A binder that covers oily side chains often covers polar backbone groups too, and it must make up for the water they lose. That is the problem at this site on a tetrapod cytosolic fatty-acid binding protein, where a helix and nearby loops set hydrophobic, polar and charged groups side by side. All structures and binding effects described here are computed, not measured.

Target sequence: MDCFLGTWGLEHSENFDAYMEAVGVGFITRKAAGSLKPDVLISVDGDVYKVRTESTFKNSEFVFKLGEEFDETTADGRKTKTTVTLENGVLIQFQKWDGKESTVTREIKDGKMMTICTMGDVTCERTYIKKK

Starting nanobody sequence: EVQLVESGGGLVQPGRSLTLSCAASGFTFIDYSFGWYRQAPGKQRELVAAIMGVVTSYADSVKGRFTISRDNAKNSIYLQMNSLRPEDTALYYCAADPPAVVNSPRYWGQGTQVTVSS

Predicted starting complex, target first:
């Protein structure tokens, strides 16, 4: 977990519009949101982790303990049951809502945080670089 | 009842400016994303400007000439159209996307006509 801690800025994004569409984000919102370049802040206090996303649209965050399911409201407004685990150096965020599921994985490769968002057969990749 | 009511259309000469307004009611305005669409005769309806909170996006054909804005206190959305061209002639619609997933329908206004002609 220590390798994920810090402030990360979006460097590259691929297929994000398709992922947003797959999870149900409306066309107007997707066209506006596609221009965002958020920062992701990952911190810990004891065994409680926080992932905070900061952008010109809004700031959002979720707080969790590894392996313990929690209620998440996503930036796009989904109310999900979410579990975050750490497996083989990969931080795995599993979200469930309305009989659907999505996975967001985070992995440190070459000092960058590689984020993979998956919904059904749709895969989005967002690459973040360390800012501090 | 959810309503979007456009106003401010009209006949203008090329190079002039026009401001469209959209008054929204019947829902929690601040939570929605809004857009201006246009439909020229014989063309498909196209999104020309979108706003989500303070974040905006524009079609390439209007970028630098059109500005979308919102006034949350008045539940209103605006489209400032500068340097108007004959190809901007269309029926302009205000549209609203719900804040959450697509289970809620998009709402449409009735449209306001903009005609750019000498």
């Amino acid at each position: 977990m220590d390798c994920f801690l810090g402030t990360w800025g979006l460097e590259h994004s691929e297929n994000f519009d398709a992922y947003m569409e797959a999870v149900g984000v409306g066309f107007i919102t997707r066209k506006a949101a596609g221009s965002l370049k958020p920062d992701v802040l990952i911190s810990v206090d004891g065994d409680v982790y926080k992932v905070r996303t900061e952008s010109t649209f809004k700031n959002s965050e979720f707080v969790f303990k590894l392996g313990e399911e929690f209620d998440e409201t996503t930036a796009d407004g989904r109310k999900t049951k979410t579990t975050v685990t750490l497996e083989n150096g990969v931080l795995i965020q599993f979200q469930k809502w309305d009989g659907k599921e999505s996975t967001v994985t985070r992995e440190i490769k070459d000092g960058k945080m590689m984020t993979i968002c998956t919904m059904g057969d749709v895969t989005c990749e967002r690459t973040y670089i360390k800012k501090k | 009842e959810v309503q979007l009511v456009e106003s401010g259309g009209g006949l203008v000469q090329p190079g002039r400016s026009l401001t469209l307004s959209c008054a929204a009611s019947g829902f929690t305005f601040i939570d929605y994303s809004f857009g201006w669409y246009r439909q020229a005769p014989g063309k498909q309806r196209e999104l020309v400007a979108a706003i989500m909170g303070v974040v905006t996006s524009y079609a390439d054909s209007v970028k630098g000439r059109f500005t979308i804005s919102r006034d949350n206190a008045k539940n209103s959305i605006y489209l400032q159209m500068n340097s108007l061209r004959p190809e901007d002639t269309a029926l302009y619609y205000c549209a609203a996307d719900p804040p959450a997933v697509v289970n809620s329908p998009r709402y449409w206004g009735q449209g306001t006509q903009v005609t750019v002609s000498s």

Residues are numbered sequentially along each chain, not by an antibody scheme.

The first candidate puts lysine in place of Pro99 in the binder's CDR3 loop, and it is predicted to bind more tightly. Proline only grazes target Asp76, whereas lysine lies against target Phe57. Binder Val101 also gains contact with target Val25 and a backbone hydrogen bond to Asp76, so removing the rigid proline may let the loop settle. Lys99 is kept.

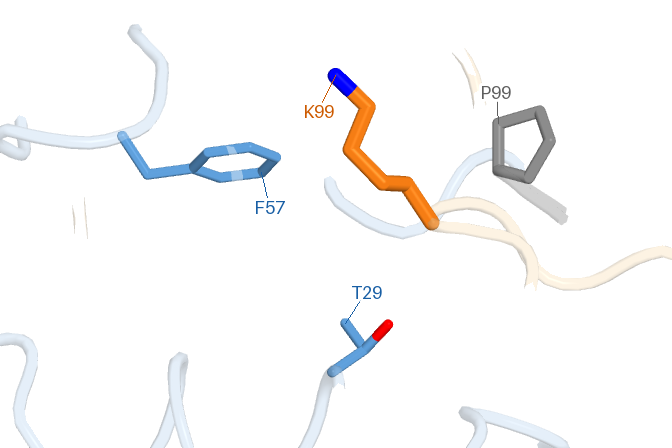
Lysine (orange) in place of Pro99 (gray), with target Thr29 and Phe57 (blue). Here and below, any dashes link polar atoms that lie close in one sampled model; the description keeps to bonds found in a majority of the models.

Histidine in place of Val101 and tryptophan in place of Arg106, both in CDR3, leave predicted binding about the same. Histidine keeps the backbone bond to target Asp76 and trades contact with Val25 for a hydrogen bond to the Val23 backbone. Tryptophan touches target Phe27 as well as Ile28, which arginine already reaches. The added contacts bring no net benefit, and neither substitution is kept.

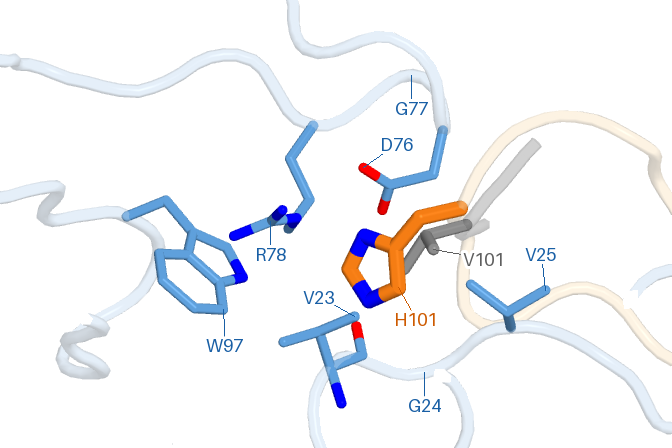
Histidine in place of Val101, with target Val23, Val25, Asp76 and Arg78.

With glutamate in place of Asp97 and tyrosine in place of Lys99, also in CDR3, the modelled interface improves greatly. Aspartate hydrogen-bonds to the backbone of target Phe27 and Ile28, and glutamate extends this to the backbone and side chain of Thr29. These residues begin a helix, where exposed amide groups welcome a carboxylate. Tyrosine meets target Phe57 as lysine does, but offers an aromatic ring. Either substitution could account for the gain, and both enter the best design so far.

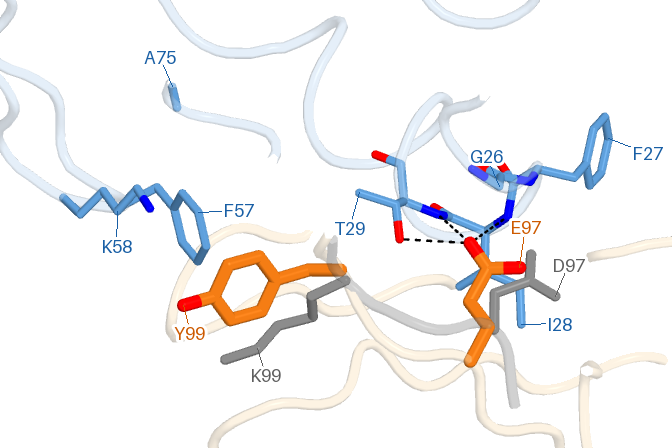
Glutamate in place of Asp97 and tyrosine in place of Lys99, with target Gly26 to Thr29 and Phe57.

Leucine in place of Glu97 makes the nanobody far less likely to bind, by the model. Leucine cannot accept the hydrogen bonds that glutamate takes from the target helix, which plausibly explains the loss. No reliable bound arrangement emerges, so its contacts are unknown. Glu97 stays.

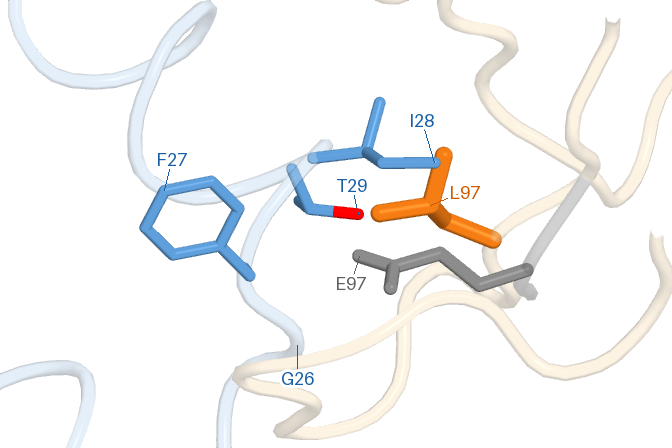
Leucine in place of Glu97, overlaid on the earlier design's pose, with target Gly26 to Thr29.

In CDR1, methionine in place of Ser33 is predicted to weaken binding sharply. Serine's small hydroxyl side chain hydrogen-bonds to target Thr29. Methionine gives that up and reaches target Phe57 instead, apparently a poor exchange, and serine is retained.

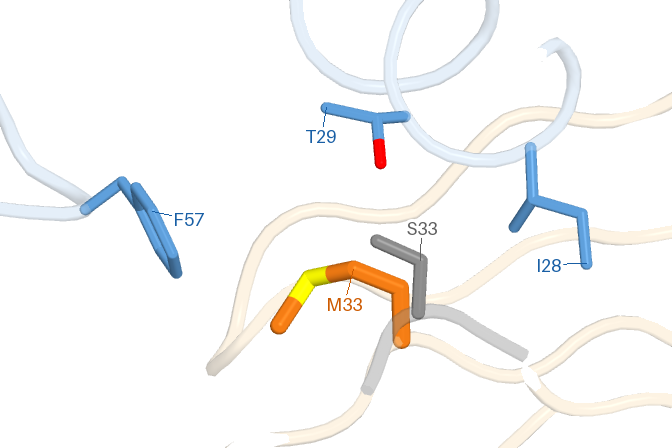
Methionine in place of Ser33, with target Ile28, Thr29 and Phe57.

A candidate with tryptophan in place of Met52, in CDR2, is predicted to bind much more weakly and is set aside. Methionine rests on target Ala33 and Phe57. Tryptophan adds target Thr29 and Leu36, but binder Leu47 and Val55 lose touch with target Ile28 and Thr56, respectively. The bulky ring may disturb the surrounding fit.

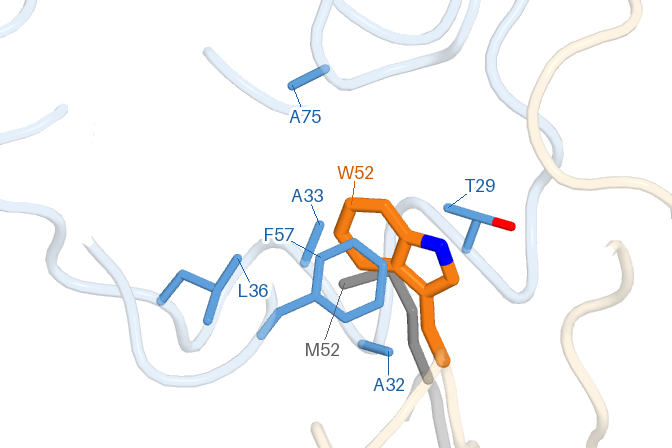
Tryptophan in place of Met52, with target Thr29, Ala33, Leu36 and Phe57.

Further along CDR2, with leucine in place of Ser57, the modelled interface deteriorates. Serine hydrogen-bonds to the backbone of target Lys31, while leucine merely leans on that residue. This probably leaves a polar backbone group without its partner. Ser57 remains.

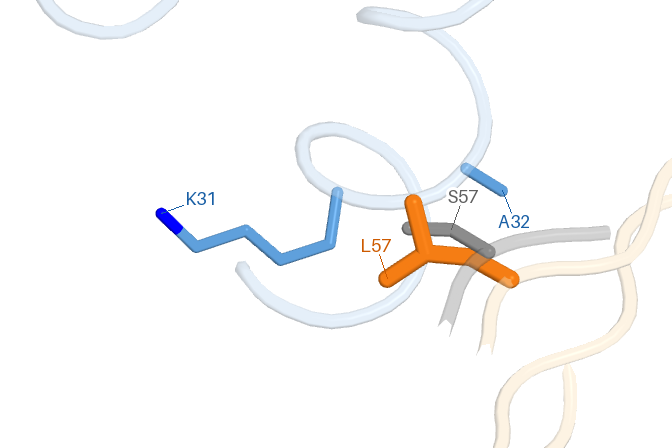
Leucine in place of Ser57, with target Lys31 and Ala32.

Tyrosine in place of Ala95, at the base of CDR3, makes little difference to predicted binding. Alanine scarcely reaches target Ile28, and tyrosine sits against it. There seems to be room for a ring but no reward for it, so alanine stays.

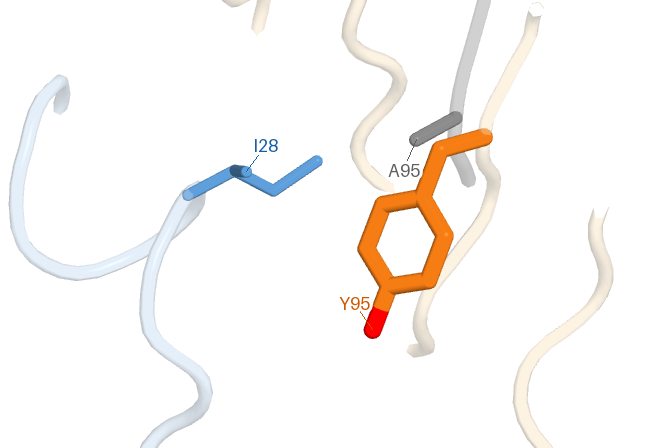
Tyrosine in place of Ala95, with target Ile28.

Valine in place of Ala100 in CDR3 is modelled as roughly level with the best design so far. The branched side chain turns a glancing approach to target Asp76 and Gly77 into fuller contact. Those residues offer little hydrophobic surface, which may be why nothing is gained. Valine is not adopted.

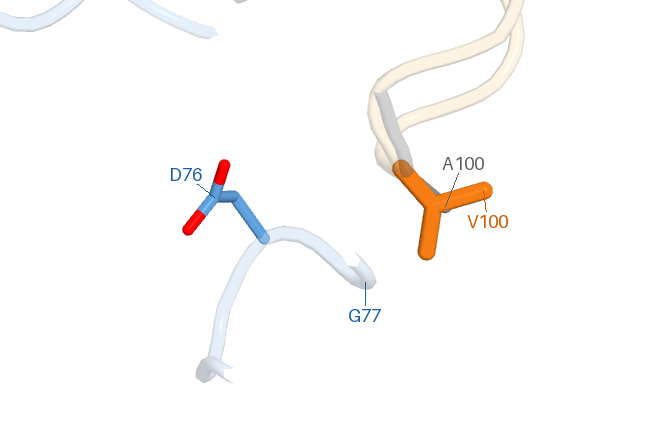
Valine in place of Ala100, with target Asp76 and Gly77.

With isoleucine in place of Met52, predicted binding holds steady. Isoleucine keeps the contact with target Phe57 and shifts from Ala33 to Ala32 on the target helix. A hydrophobic side chain of similar size appears to serve equally well, and Met52 is carried on.

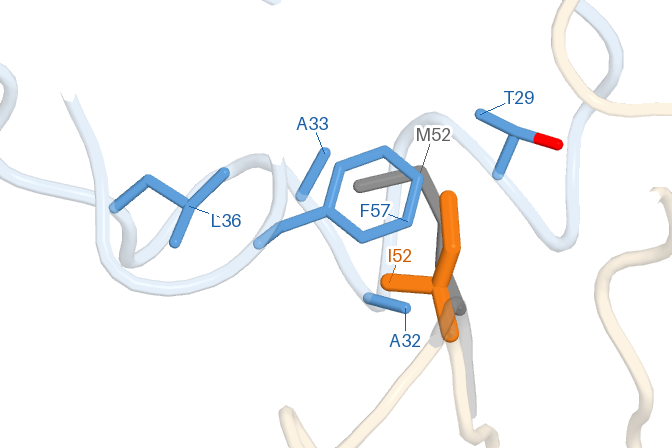
Isoleucine in place of Met52, with target Ala32, Ala33 and Phe57.

The next candidate combines aspartate in place of Glu97 with glutamate in place of Arg106, and is about as likely to bind, by the model. Aspartate here makes the same hydrogen bonds to the target helix as Glu97, while Glu106 largely loses arginine's contact with target Ile28. Either acid thus seems workable at position 97. That hints that Tyr99 matters to the earlier gain, though the paired substitutions prevent a clean test. The best design so far is unchanged.

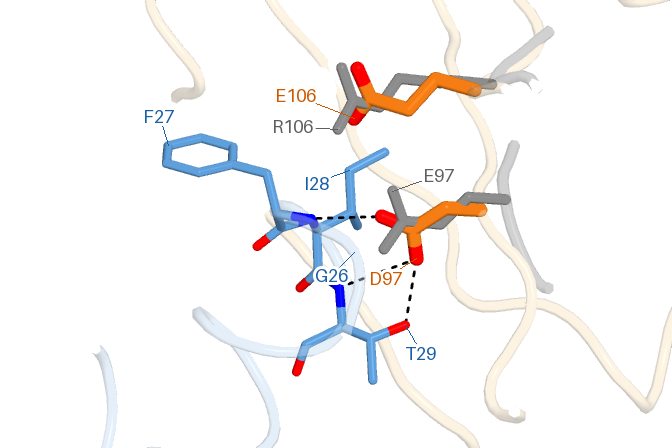
Aspartate in place of Glu97 and glutamate in place of Arg106, with target Gly26 to Thr29.

Serine in place of Glu97, together with tyrosine in place of Val101, is predicted to weaken binding greatly. Serine loses the hydrogen bonds to the target helix and only brushes Ile28. Tyrosine loses valine's close fit to the target loops and its backbone bond to Asp76. Losing the acid is a likely cause, given the result with Leu97, but tyrosine may contribute. Both are dropped.

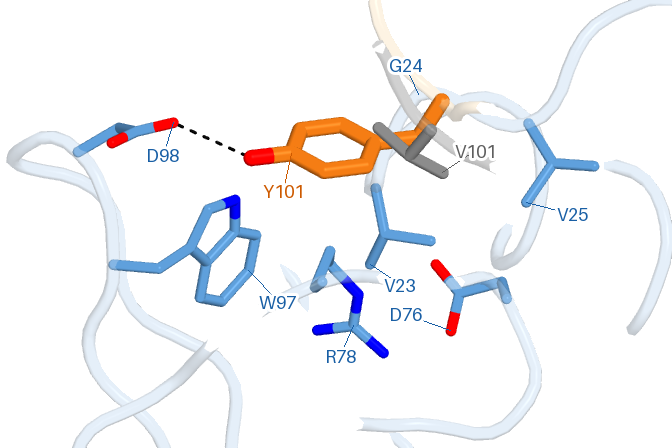
Tyrosine in place of Val101, with target Gly24, Val25, Asp76 and Arg78.

With tyrosine in place of Ala50 in CDR2, the modelled interface deteriorates severely. Alanine lies just within reach of target Ile28 and Ala32. Tyrosine presses on target Lys31 and Ala32, and binder Leu47 loses contact with target Ile28 and Lys31. The ring may crowd its neighbours, and Ala50 is retained.

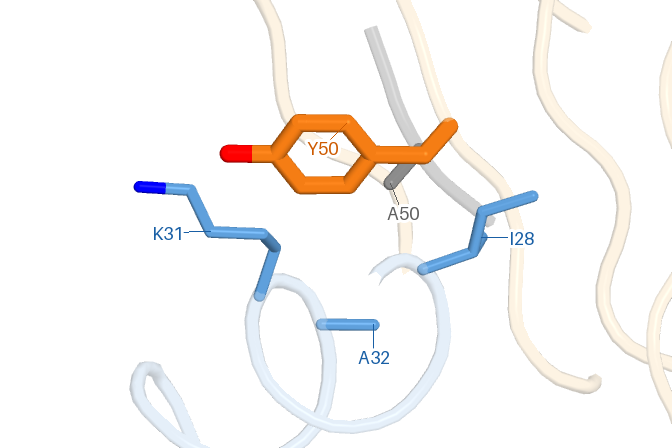
Tyrosine in place of Ala50, with target Ile28, Lys31 and Ala32.

Glutamate in place of Met52 gives a candidate predicted to bind far more weakly. It still touches target Phe57 but loses Ala33. Since glutamate is close to methionine in size, the likelier fault is a charge stripped of water against a nonpolar patch. Methionine stays.

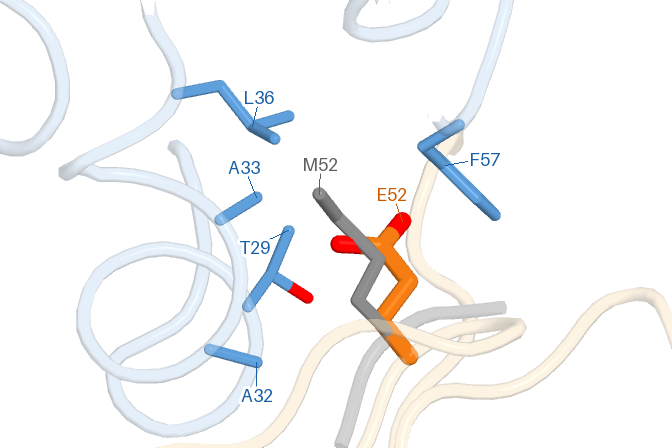
Glutamate in place of Met52, with target Ala33, Leu36 and Phe57.

Alanine in place of Val101 leaves the modelled interface about as good as before. Alanine preserves the contacts with target Gly24, Val25, Asp76 and Arg78, including the backbone bond to Asp76, and adds Val23. Backbone placement may matter more here than side-chain bulk. The substitution is not taken up.

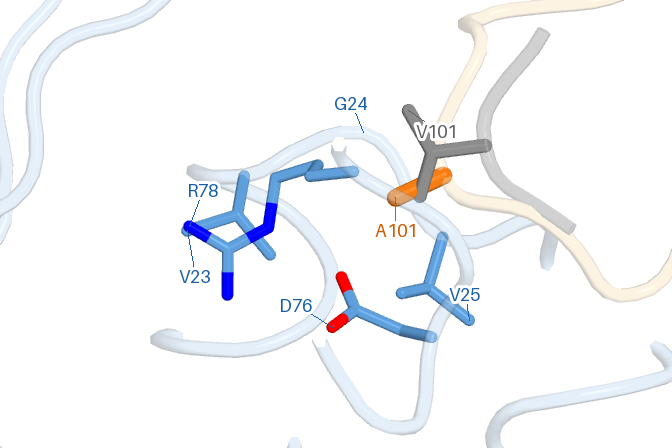
Alanine in place of Val101, with target Val23 to Val25, Asp76 and Arg78.

The best design overall has glutamate in place of Asp97 and tyrosine in place of Pro99. It is predicted to bind far more tightly than the starting nanobody, and its interface is modelled with confidence.

Final sequence: EVQLVESGGGLVQPGRSLTLSCAASGFTFIDYSFGWYRQAPGKQRELVAAIMGVVTSYADSVKGRFTISRDNAKNSIYLQMNSLRPEDTALYYCAAEPYAVVNSPRYWGQGTQVTVSS

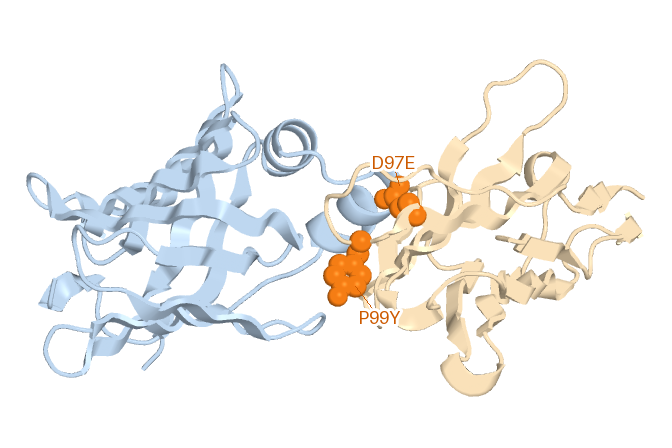
The final complex, with the target pale blue, the binder pale orange, and binder Glu97 and Tyr99 as orange spheres.

Against this target, the predictions favor an acid at binder position 97 to meet the start of the target helix, best seen in combination with tyrosine at 99 beside target Phe57. They favor serines at binder positions 33 and 57, hydrogen-bonded to target Thr29 and the Lys31 backbone, and a medium-sized hydrophobic residue, methionine or isoleucine, at 52. Binder position 101 accepts valine or alanine, both preserving the backbone bond to target Asp76, while extra bulk at 95 or 100 brings no clear benefit. The changes to avoid are removing the acid at 97, exchanging either serine for a larger hydrophobic residue, placing a large ring at 50 or 52, and putting a negative charge at 52.